# Mutating a helical minibinder against a bacterial ankyrin repeat protein

The surface our binder covers is a long stretch of helices and loops on a bacterial ankyrin repeat domain-containing protein. Charged side chains and a tryptophan lie at one end, histidines and aliphatic residues in the middle, and aromatic and amide groups at the other. The binder has 63 residues and three helices.

Target sequence: MTMHPTPERIREFVLAAHGDLARVQAMLAETPELLNRAHEWKPGDTETAIQAAAHVGNREIALYLLARGAPLEISTAAMLGEVETVREMLQREPALAQHKSAHGIPLLPHAALSSQPGMLELVFSHGALEGSGMALSLAVGRGDTAVARWLLEHARPDLGWKNFQGKTVMDMALEAGHDEMVALLRAFGGRS

Starting binder: MSEEKLKQYSFQVMNELLRNFGFSKEARKILEKLLEALESSGEEGEEIYEEALKMYEELKKKK

This is the structural model for those sequences.
């Protein structure tokens, strides 16, 4: 009978799922019904707590929510590096290669967050082609040269794409002082 | 700025923010502003997003 949290409570829970495990745990202890509720940011843009954890790469919160019974969507599985699970999902339902999670974020950026080139190869080979620039930007920002190399070699990302600060991935690598990443980007025609 | 671009940029800022600063008190405030921008429409959403960016630039300067 007490199972209908307010929209404001749901929003708070989804916010916490981006990085506050202690708050997520406390809120679920008080209101277990929050687990799978979605906050609607706008018509057509909803987000559950586990989707929030997935698109920011928070493995600890995502795994905690799974342990409490949250559903495992393909984008979450991709971020977690669950290659066999993602393969099975794509074999059963090929259209999942085009799946978009919260905020319309496609599968390929979630795969990049796993730090596993094999996950990128799996989803990309099944047609998850969208978001290669976003994925490369994540890899460069994280200093993940293995993922960056895979994307540069196979996905033909737009190296001229500029992020929220007007910076290319080469600009980001130079500012970070990441010599290996700079050399890698330069080999594929990256410029500042 | 289009809504699609706002979503893309907010996603990138959130990832950079949380990677560099974790879920600190300051980072949480910036994240709330980014999500508030996503809830808002048109010019209001852009204004809130620009405020979040200013807060983020200030946080980076303290590092």
């Amino acid at each position: 009978m007490t199972m209908h949290p307010t929209p404001e409570r749901i929003r708070e829970f989804v916010l916490a799922a981006h990085g506050d495990l202690a708050r997520v745990q406390a809120m679920l202890a008080e209101t277990p019904e929050l687990l799978n509720r979605a906050h609607e940011w706008k018509p057509g843009d909803t987000e559950t707590a586990i989707q929030a954890a997935a698109h920011v790469g928070n493995r600890e919160i995502a795994l905690y929510l799974l342990a409490r019974g949250a559903p495992l969507e393909i984008s979450t599985a991709a971020m977690l590096g669950e290659v066999e699970t993602v393969r099975e999902m794509l074999q059963r339902e090929p259209a999942l290669a085009q799946h978009k999670s919260a905020h319309g974020i496609p599968l390929l950026p979630h795969a990049a967050l796993s730090s596993q080139p094999g996950m990128l190869e799996l989803v990309f080979s099944h047609g998850a082609l969208e978001g290669s620039g976003m994925a490369l930007s994540l890899a460069v920002g994280r200093g993940d040269t293995a993922v960056a190399r895979w994307l540069l070699e196979h996905a033909r990302p737009d190296l001229g794409w500029k992020n929220f600060q007007g910076k290319t991935v080469m600009d980001m690598a130079l500012e970070a002082g990441h010599d290996e990443m700079v050399a890698l980007l330069r080999a594929f025609g990256g410029r500042s | 700025m289009s809504e699609e671009k706002l979503k893309q940029y907010s996603f990138q800022v959130m990832n950079e923010l949380l990677r560099n600063f974790g879920f600190s008190k300051e980072a949480r405030k910036i994240l709330e502003k980014l999500l508030e921008a996503l809830e808002s429409s048109g010019e209001e959403g852009e204004e809130i997003y620009e405020e979040a960016l200013k807060m983020y630039e200030e946080l980076k300067k303290k590092k």

Every structure and binding effect here is computed rather than measured, and could be mistaken. Each step mutates the best design so far, called the parent, and is compared with it. All mutations are in the binder.

## Step 1: E16T/E39F/Y56I

Problem: How is predicted binding affected by E16T/E39F/Y56I?

Solution: Very negatively, so the parent stays. Binder E16 in helix 1 and Y56 in helix 3 both rest against target F164, and their shorter replacements make no steady contact. In helix 2, F39 lies against target W41 and K42 but gives up glutamate's salt bridge to target R11 and hydrogen bond to target H39. Any of these losses could contribute.

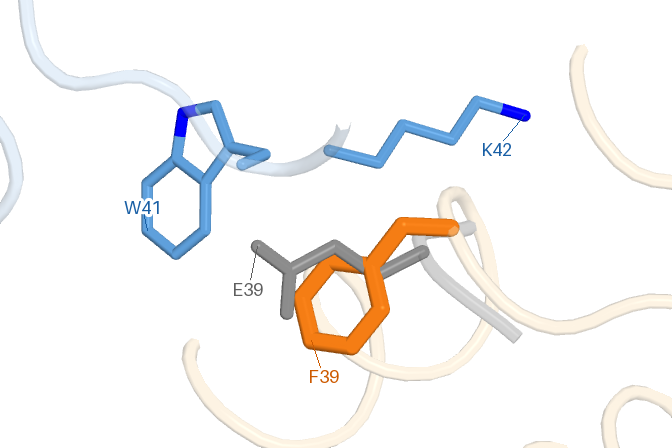
E39F beside target W41 and K42, with the old binder overlaid on the new pose, the old side chain gray, the new one orange and target residues blue. The close-ups each come from a single predicted structure, whose polar contacts are dashed; the discussion ignores those that don't recur across predictions.

## Step 2: F11Y/E32Y/L35Q

Problem: Assuming F11Y/E32Y/L35Q were built, would it beat the parent at binding?

Solution: Probably not; it is predicted to fall far short, with no reliable pose. In the parent, binder F11 in helix 1 nestles among target H55, I105, M134 and L138. Along binder helix 2, E32 touches target L15, and L35 meets target H18 and W41. Adding polar groups at 11 and 35 may spoil hydrophobic packing, though no mutation is isolated.

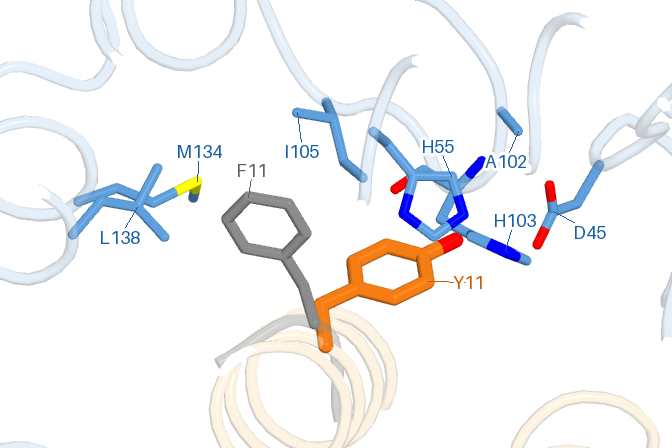
F11Y near target H55, I105, M134 and L138, with the variant overlaid on the parent's pose.

## Step 3: L38F

Problem: How does L38F change binding?

Solution: It sharply erodes predicted binding. Leucine and phenylalanine at this helix 2 position both lean on target H103, and the variant even adds hydrogen bonds from binder Q8 and Q12 to target W161 and S137, respectively. The contacts don't explain the drop; perhaps the ring is too bulky.

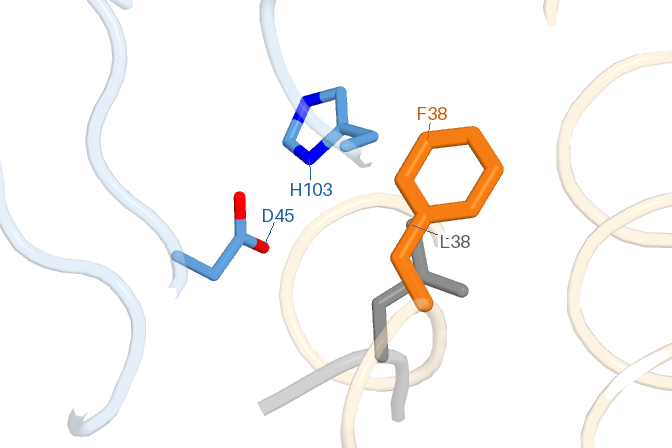
L38F beside target D45 and H103, with the old binder overlaid on the new pose.

## Step 4: E3D/L35P

Problem: Would E3D/L35P bind better or worse than the parent?

Solution: Far worse, by prediction, and its placement is uncertain. Binder E3, early in helix 1, forms a salt bridge with target K42, and aspartate has less reach. Proline at 35 removes a backbone hydrogen bond donor within helix 2, which could distort the segment facing target H18 and W41.

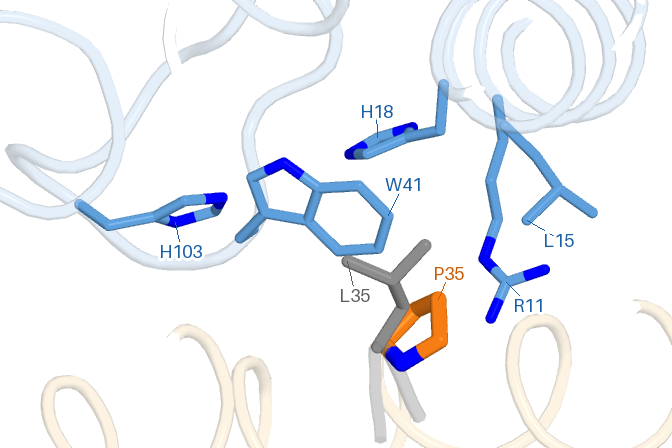
L35P near target L15, H18 and W41, with the variant overlaid on the parent's pose.

## Step 5: F23Y/K60E

Problem: Up, down or flat: where does F23Y/K60E take predicted binding?

Solution: Up, and this becomes the parent. In the binder's first loop, Y23 keeps phenylalanine's contacts with target G19 and D20, though not H18. In helix 3, E60 hydrogen-bonds to target Q165, which lysine only grazed, while binder E57 loses its own bond to that residue. Tyrosine's hydroxyl may suit this polar edge, but the credit belongs to the pair.

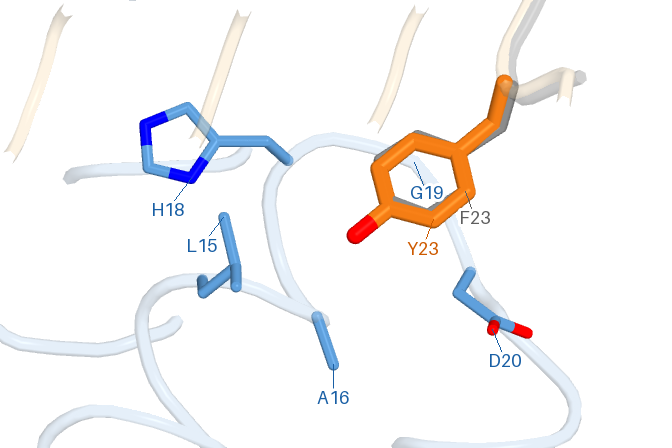
F23Y beside target H18, G19 and D20.

## Step 6: E36S/E39P

Problem: Could you tell me whether E36S/E39P loses or gains affinity?

Solution: It loses predicted affinity, so we keep the parent. Binder position 36 hardly reaches the target either way. P39 sits against target W41 and K42 without glutamate's bonds to target R11 and H39. Binder S40 also loses its backbone hydrogen bond to target K42, and binder K7 its salt bridge to target D45. Proline may be unsettling the end of helix 2.

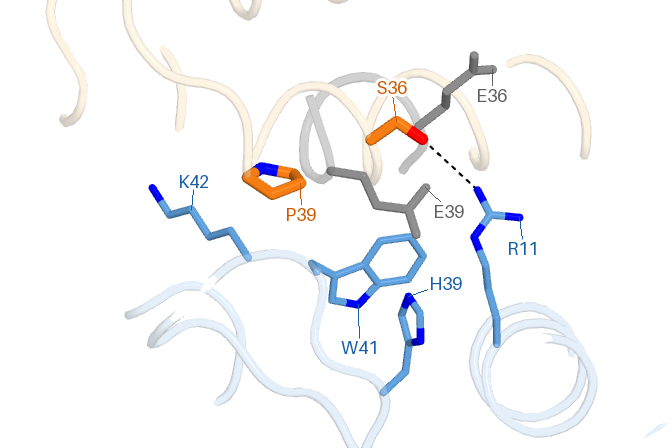
E36S/E39P near target R11, H39, W41 and K42.

## Step 7: E3Q/Q12R/L31Y

Problem: What does E3Q/Q12R/L31Y do to binding?

Solution: It weakens predicted binding greatly and leaves no dependable pose. E3Q removes the charge paired with target K42. Q12R puts a long cation where helix 1 meets target W161 and F164, and L31Y enlarges a helix 2 side chain lying against target L15 and H18. We can't separate their effects.

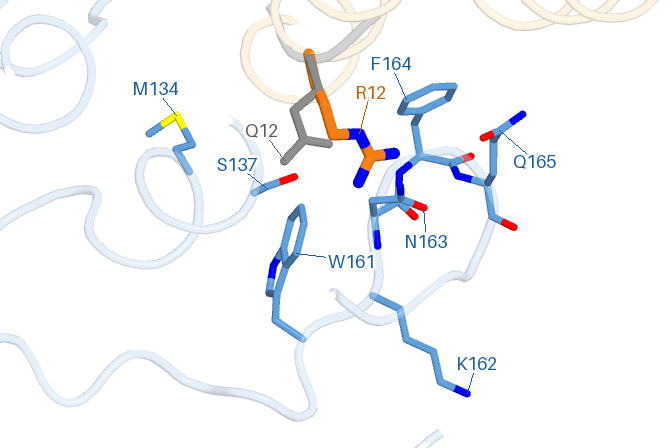
Q12R near target W161, K162 and F164, with the variant overlaid on the parent's pose.

## Step 8: Y9I/E39G/E57V

Problem: If Y9I/E39G/E57V were made, would it outdo the parent?

Solution: Probably not; they are predicted to be even, and the parent stays. In helix 1, I9 keeps tyrosine's contact with target W161 but loses N163 and F164. Binder position 57 remains marginal. G39 gives up the salt bridge to target R11, and binder K7 loses its link to target D45, so neither pairing appears indispensable in this combination.

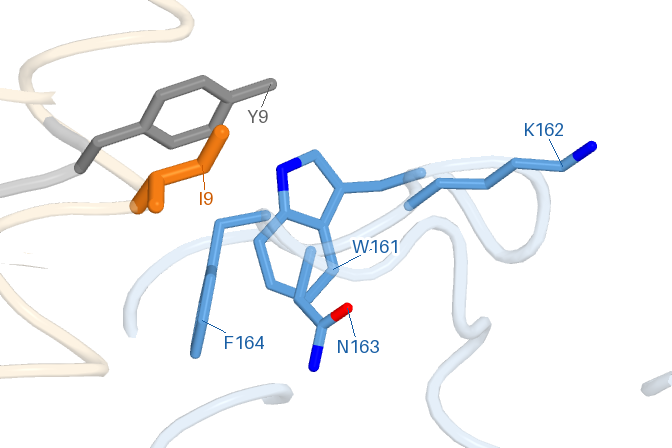
Y9I beside target W161, N163 and F164.

## Step 9: F11N

Problem: Briefly, what is the effect of F11N on binding?

Solution: It severely erodes predicted binding, and no trustworthy pose emerges. The binder's phenylalanine fills a largely hydrophobic pocket formed by target H55, I105, P109, M134 and L138. A small polar amide probably cannot replace that packing. Because this mutation stands alone, it marks F11 as a likely anchor.

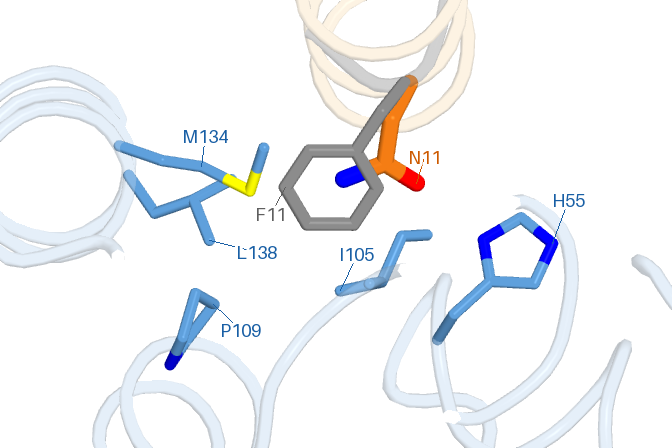
F11N among target H55, I105, P109, M134 and L138.

## Step 10: E16D/L31Y

Problem: Is E16D/L31Y expected to bind better or worse than the parent?

Solution: Much worse, again without a clear placement. Aspartate shortens the binder side chain resting on target F164 and is less favorable in a helix. Tyrosine may crowd target L15 and H18. Both variants carrying L31Y fare badly, but each has other mutations.

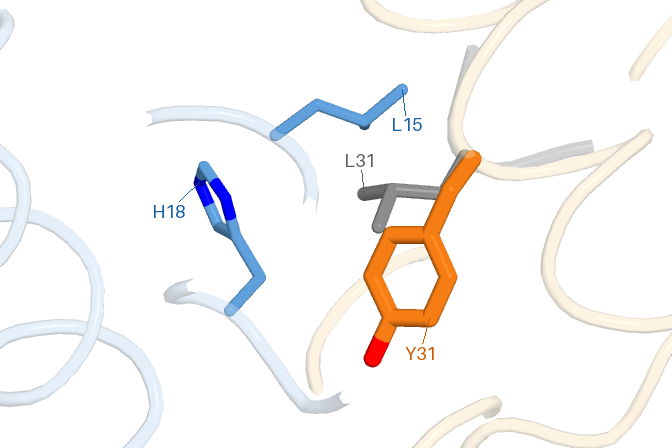
L31Y beside target L15 and H18.

## Step 11: K7R

Problem: Does K7R send predicted binding up, down or nowhere?

Solution: Down. Lysine in binder helix 1 pairs with target D45 and lies against target H103. Arginine keeps the H103 contact and hydrogen-bonds to its backbone, but drops the salt bridge. That exchange may be costly, although step 8 tolerates losing the bridge, so it is unlikely to be the whole explanation.

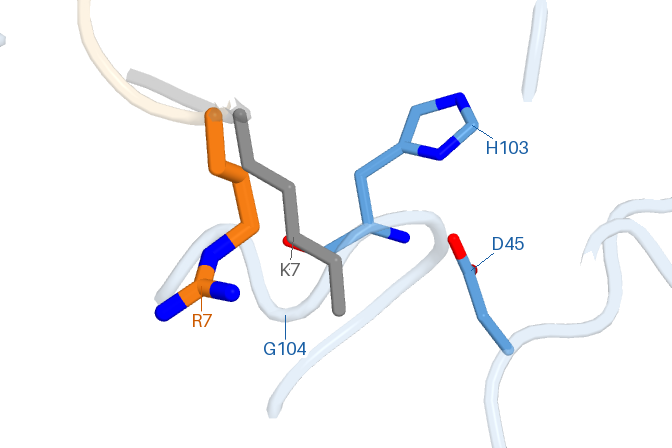
K7R near target D45, H103 and G104.

## Step 12: V13M

Problem: Please tell me, does V13M lose or gain affinity?

Solution: It gains predicted affinity and becomes the parent. Both side chains touch target F164 from helix 1, and binder Q12 now hydrogen-bonds to target S137. Flexible methionine may fit the ring better than beta-branched valine, and it also suits a helix better.

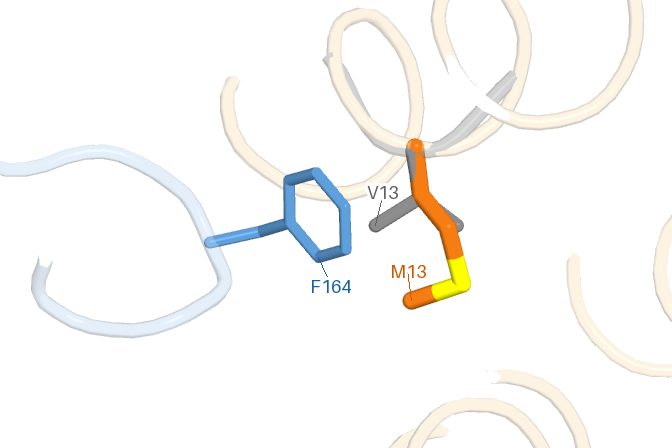
V13M beside target F164.

## Step 13: Y23F/L31I/E39L

Problem: How does binding respond to Y23F/L31I/E39L?

Solution: Negatively, in the prediction, so the parent stands. Binder positions 23 and 31 keep their target partners. L39 retains only target W41, losing the bonds to target R11 and H39, and binder S40 lets go of target K42. Since glycine at 39 is tolerated in step 8, the missing hydroxyl at 23 or the branching at 31 may matter too.

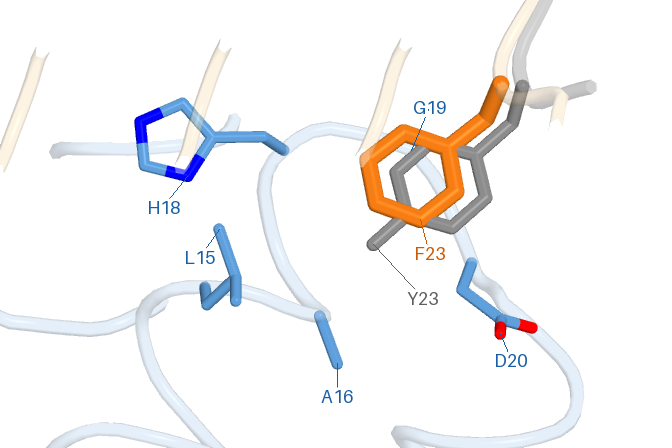
Y23F beside target H18, G19 and D20.

## Step 14: Q12M/L35F/E57K

Problem: Suppose Q12M/L35F/E57K were built: would it beat the parent?

Solution: Most likely yes, by prediction, and all three mutations carry forward. Binder M12 trades hydrogen bonds to target S137 and the F164 backbone for packing against target M134, S137, L138 and W161. Binder L35 touches only target W41 in this parent, whereas F35 also reaches target R11, V14, L15 and H18. Binder K57 merely brushes target Q165. Broader nonpolar packing is a plausible cause.

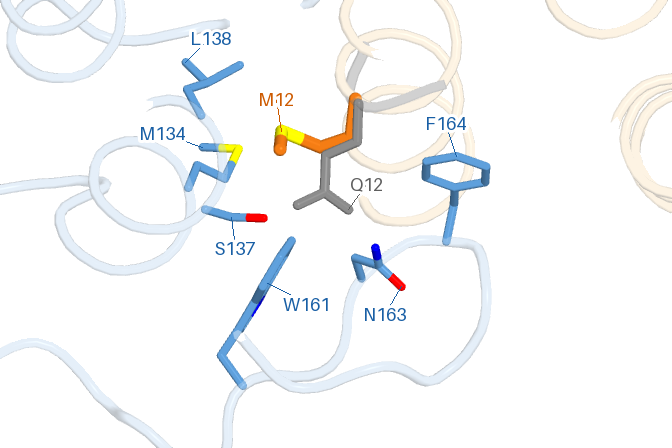
Q12M among target M134, S137, L138, W161 and F164.

## Step 15: Y49W

Problem: In short, how does Y49W change binding?

Solution: It leaves predicted binding about as is, and is not kept. Tyrosine in binder helix 3 only skims target F164, while tryptophan settles against it. Binder residues already surround that ring, so more contact may add little.

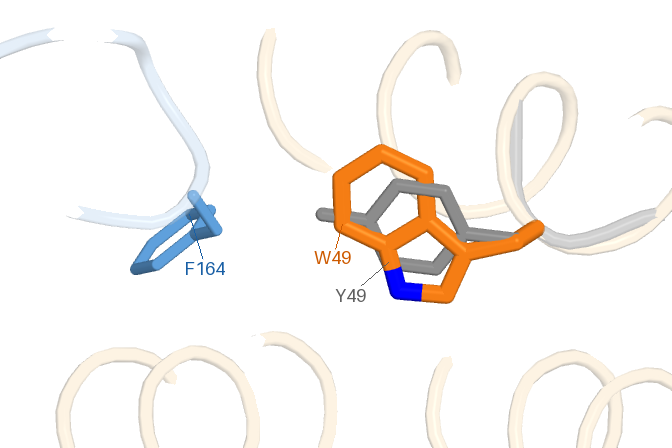
Y49W beside target F164.

## Step 16: M12E

Problem: Would M12E bind better or worse than the parent?

Solution: Neither; it is modelled as about the same, and methionine stays. The binder's glutamate leaves target M134, S137 and L138, keeps W161, and turns toward N163 and F164, hydrogen-bonding to the latter's backbone. Polar and nonpolar arrangements both seem workable. This hints that L35F drives the gain in step 14, though it is never tested alone.

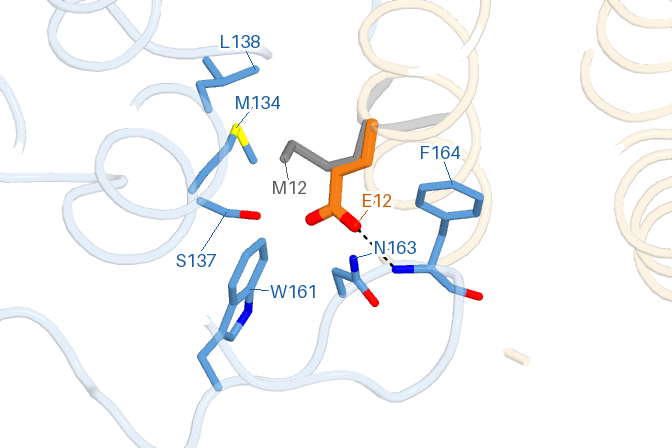
M12E near target M134, L138, W161, N163 and F164.

## Step 17: M13L/E60L

Problem: Up, down or flat: what is the prediction for M13L/E60L?

Solution: Flat, so the parent remains. Binder L13 rests on target F164 as methionine does, consistent with a preference for helix-friendly hydrophobic residues. Binder L60 loses the hydrogen bond to target Q165, suggesting that bond is dispensable unless the mutations offset each other.

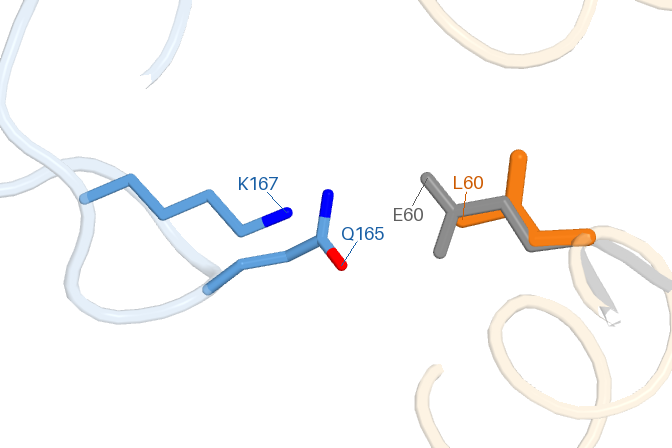
E60L near target Q165 and K167.

## Step 18: E3R/R19Y/L31I

Problem: Could you say whether E3R/R19Y/L31I loses or gains affinity?

Solution: Neither gain nor loss is predicted, and the parent stays. Binder R3 sits near the like-charged target K42 but finds a salt bridge with target D45. In helix 1, Y19 shifts a hydrogen bond from the backbone of target G141 to that of R142. Binder I31 contacts target H18 instead of L15. These exchanges may roughly balance.

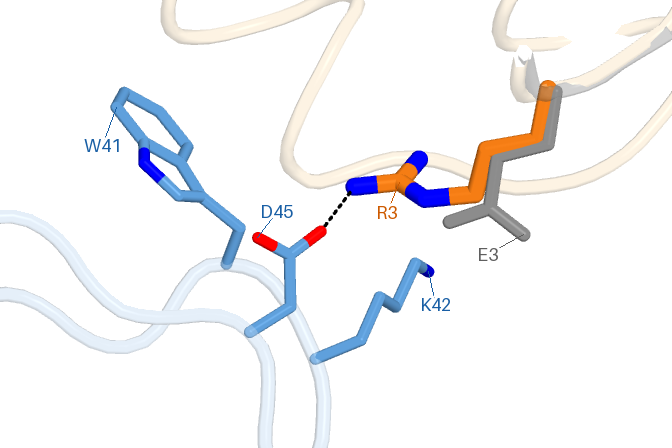
E3R near target W41, K42 and D45.

## The resulting design

The best design comes from step 14 and carries Q12M/V13M/F23Y/L35F/E57K/K60E. It is predicted to bind far better than the start, with a confidently modelled interface.

Final binder: MSEEKLKQYSFMMMNELLRNFGYSKEARKILEKLFEALESSGEEGEEIYEEALKMYKELEKKK

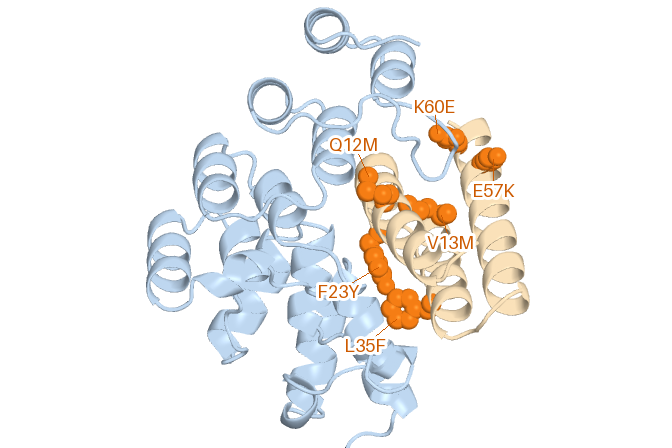
The final complex, with the target pale blue, the binder pale orange and side chains that differ from the start as orange spheres.

## What this target wants

The predictions favor phenylalanine at binder position 11, in the pocket around target I105, M134 and L138. They favor methionine over valine at binder 13, against target F164, with leucine also looking acceptable. Lysine beats arginine at binder 7, and leucine beats phenylalanine at binder 38, both beside target H103.

With less certainty, because the mutations come in groups, they favor binder F35 across the patch from target R11 to W41, binder Y23 by target G19 and D20, and an aliphatic residue at binder 31. Binder E16 and Y56 are worth keeping against target F164. Glutamate is a sensible default at binder 39, although its salt bridge appears optional. Binder positions 12, 49, 57 and 60 allow some variety.

Above all, the predictions argue against a small polar residue at binder 11 or a bulky ring at 38. Proline in helix 2, tyrosine at 31 and a shorter side chain at 16 appear only in variants predicted to bind worse, so they also deserve caution.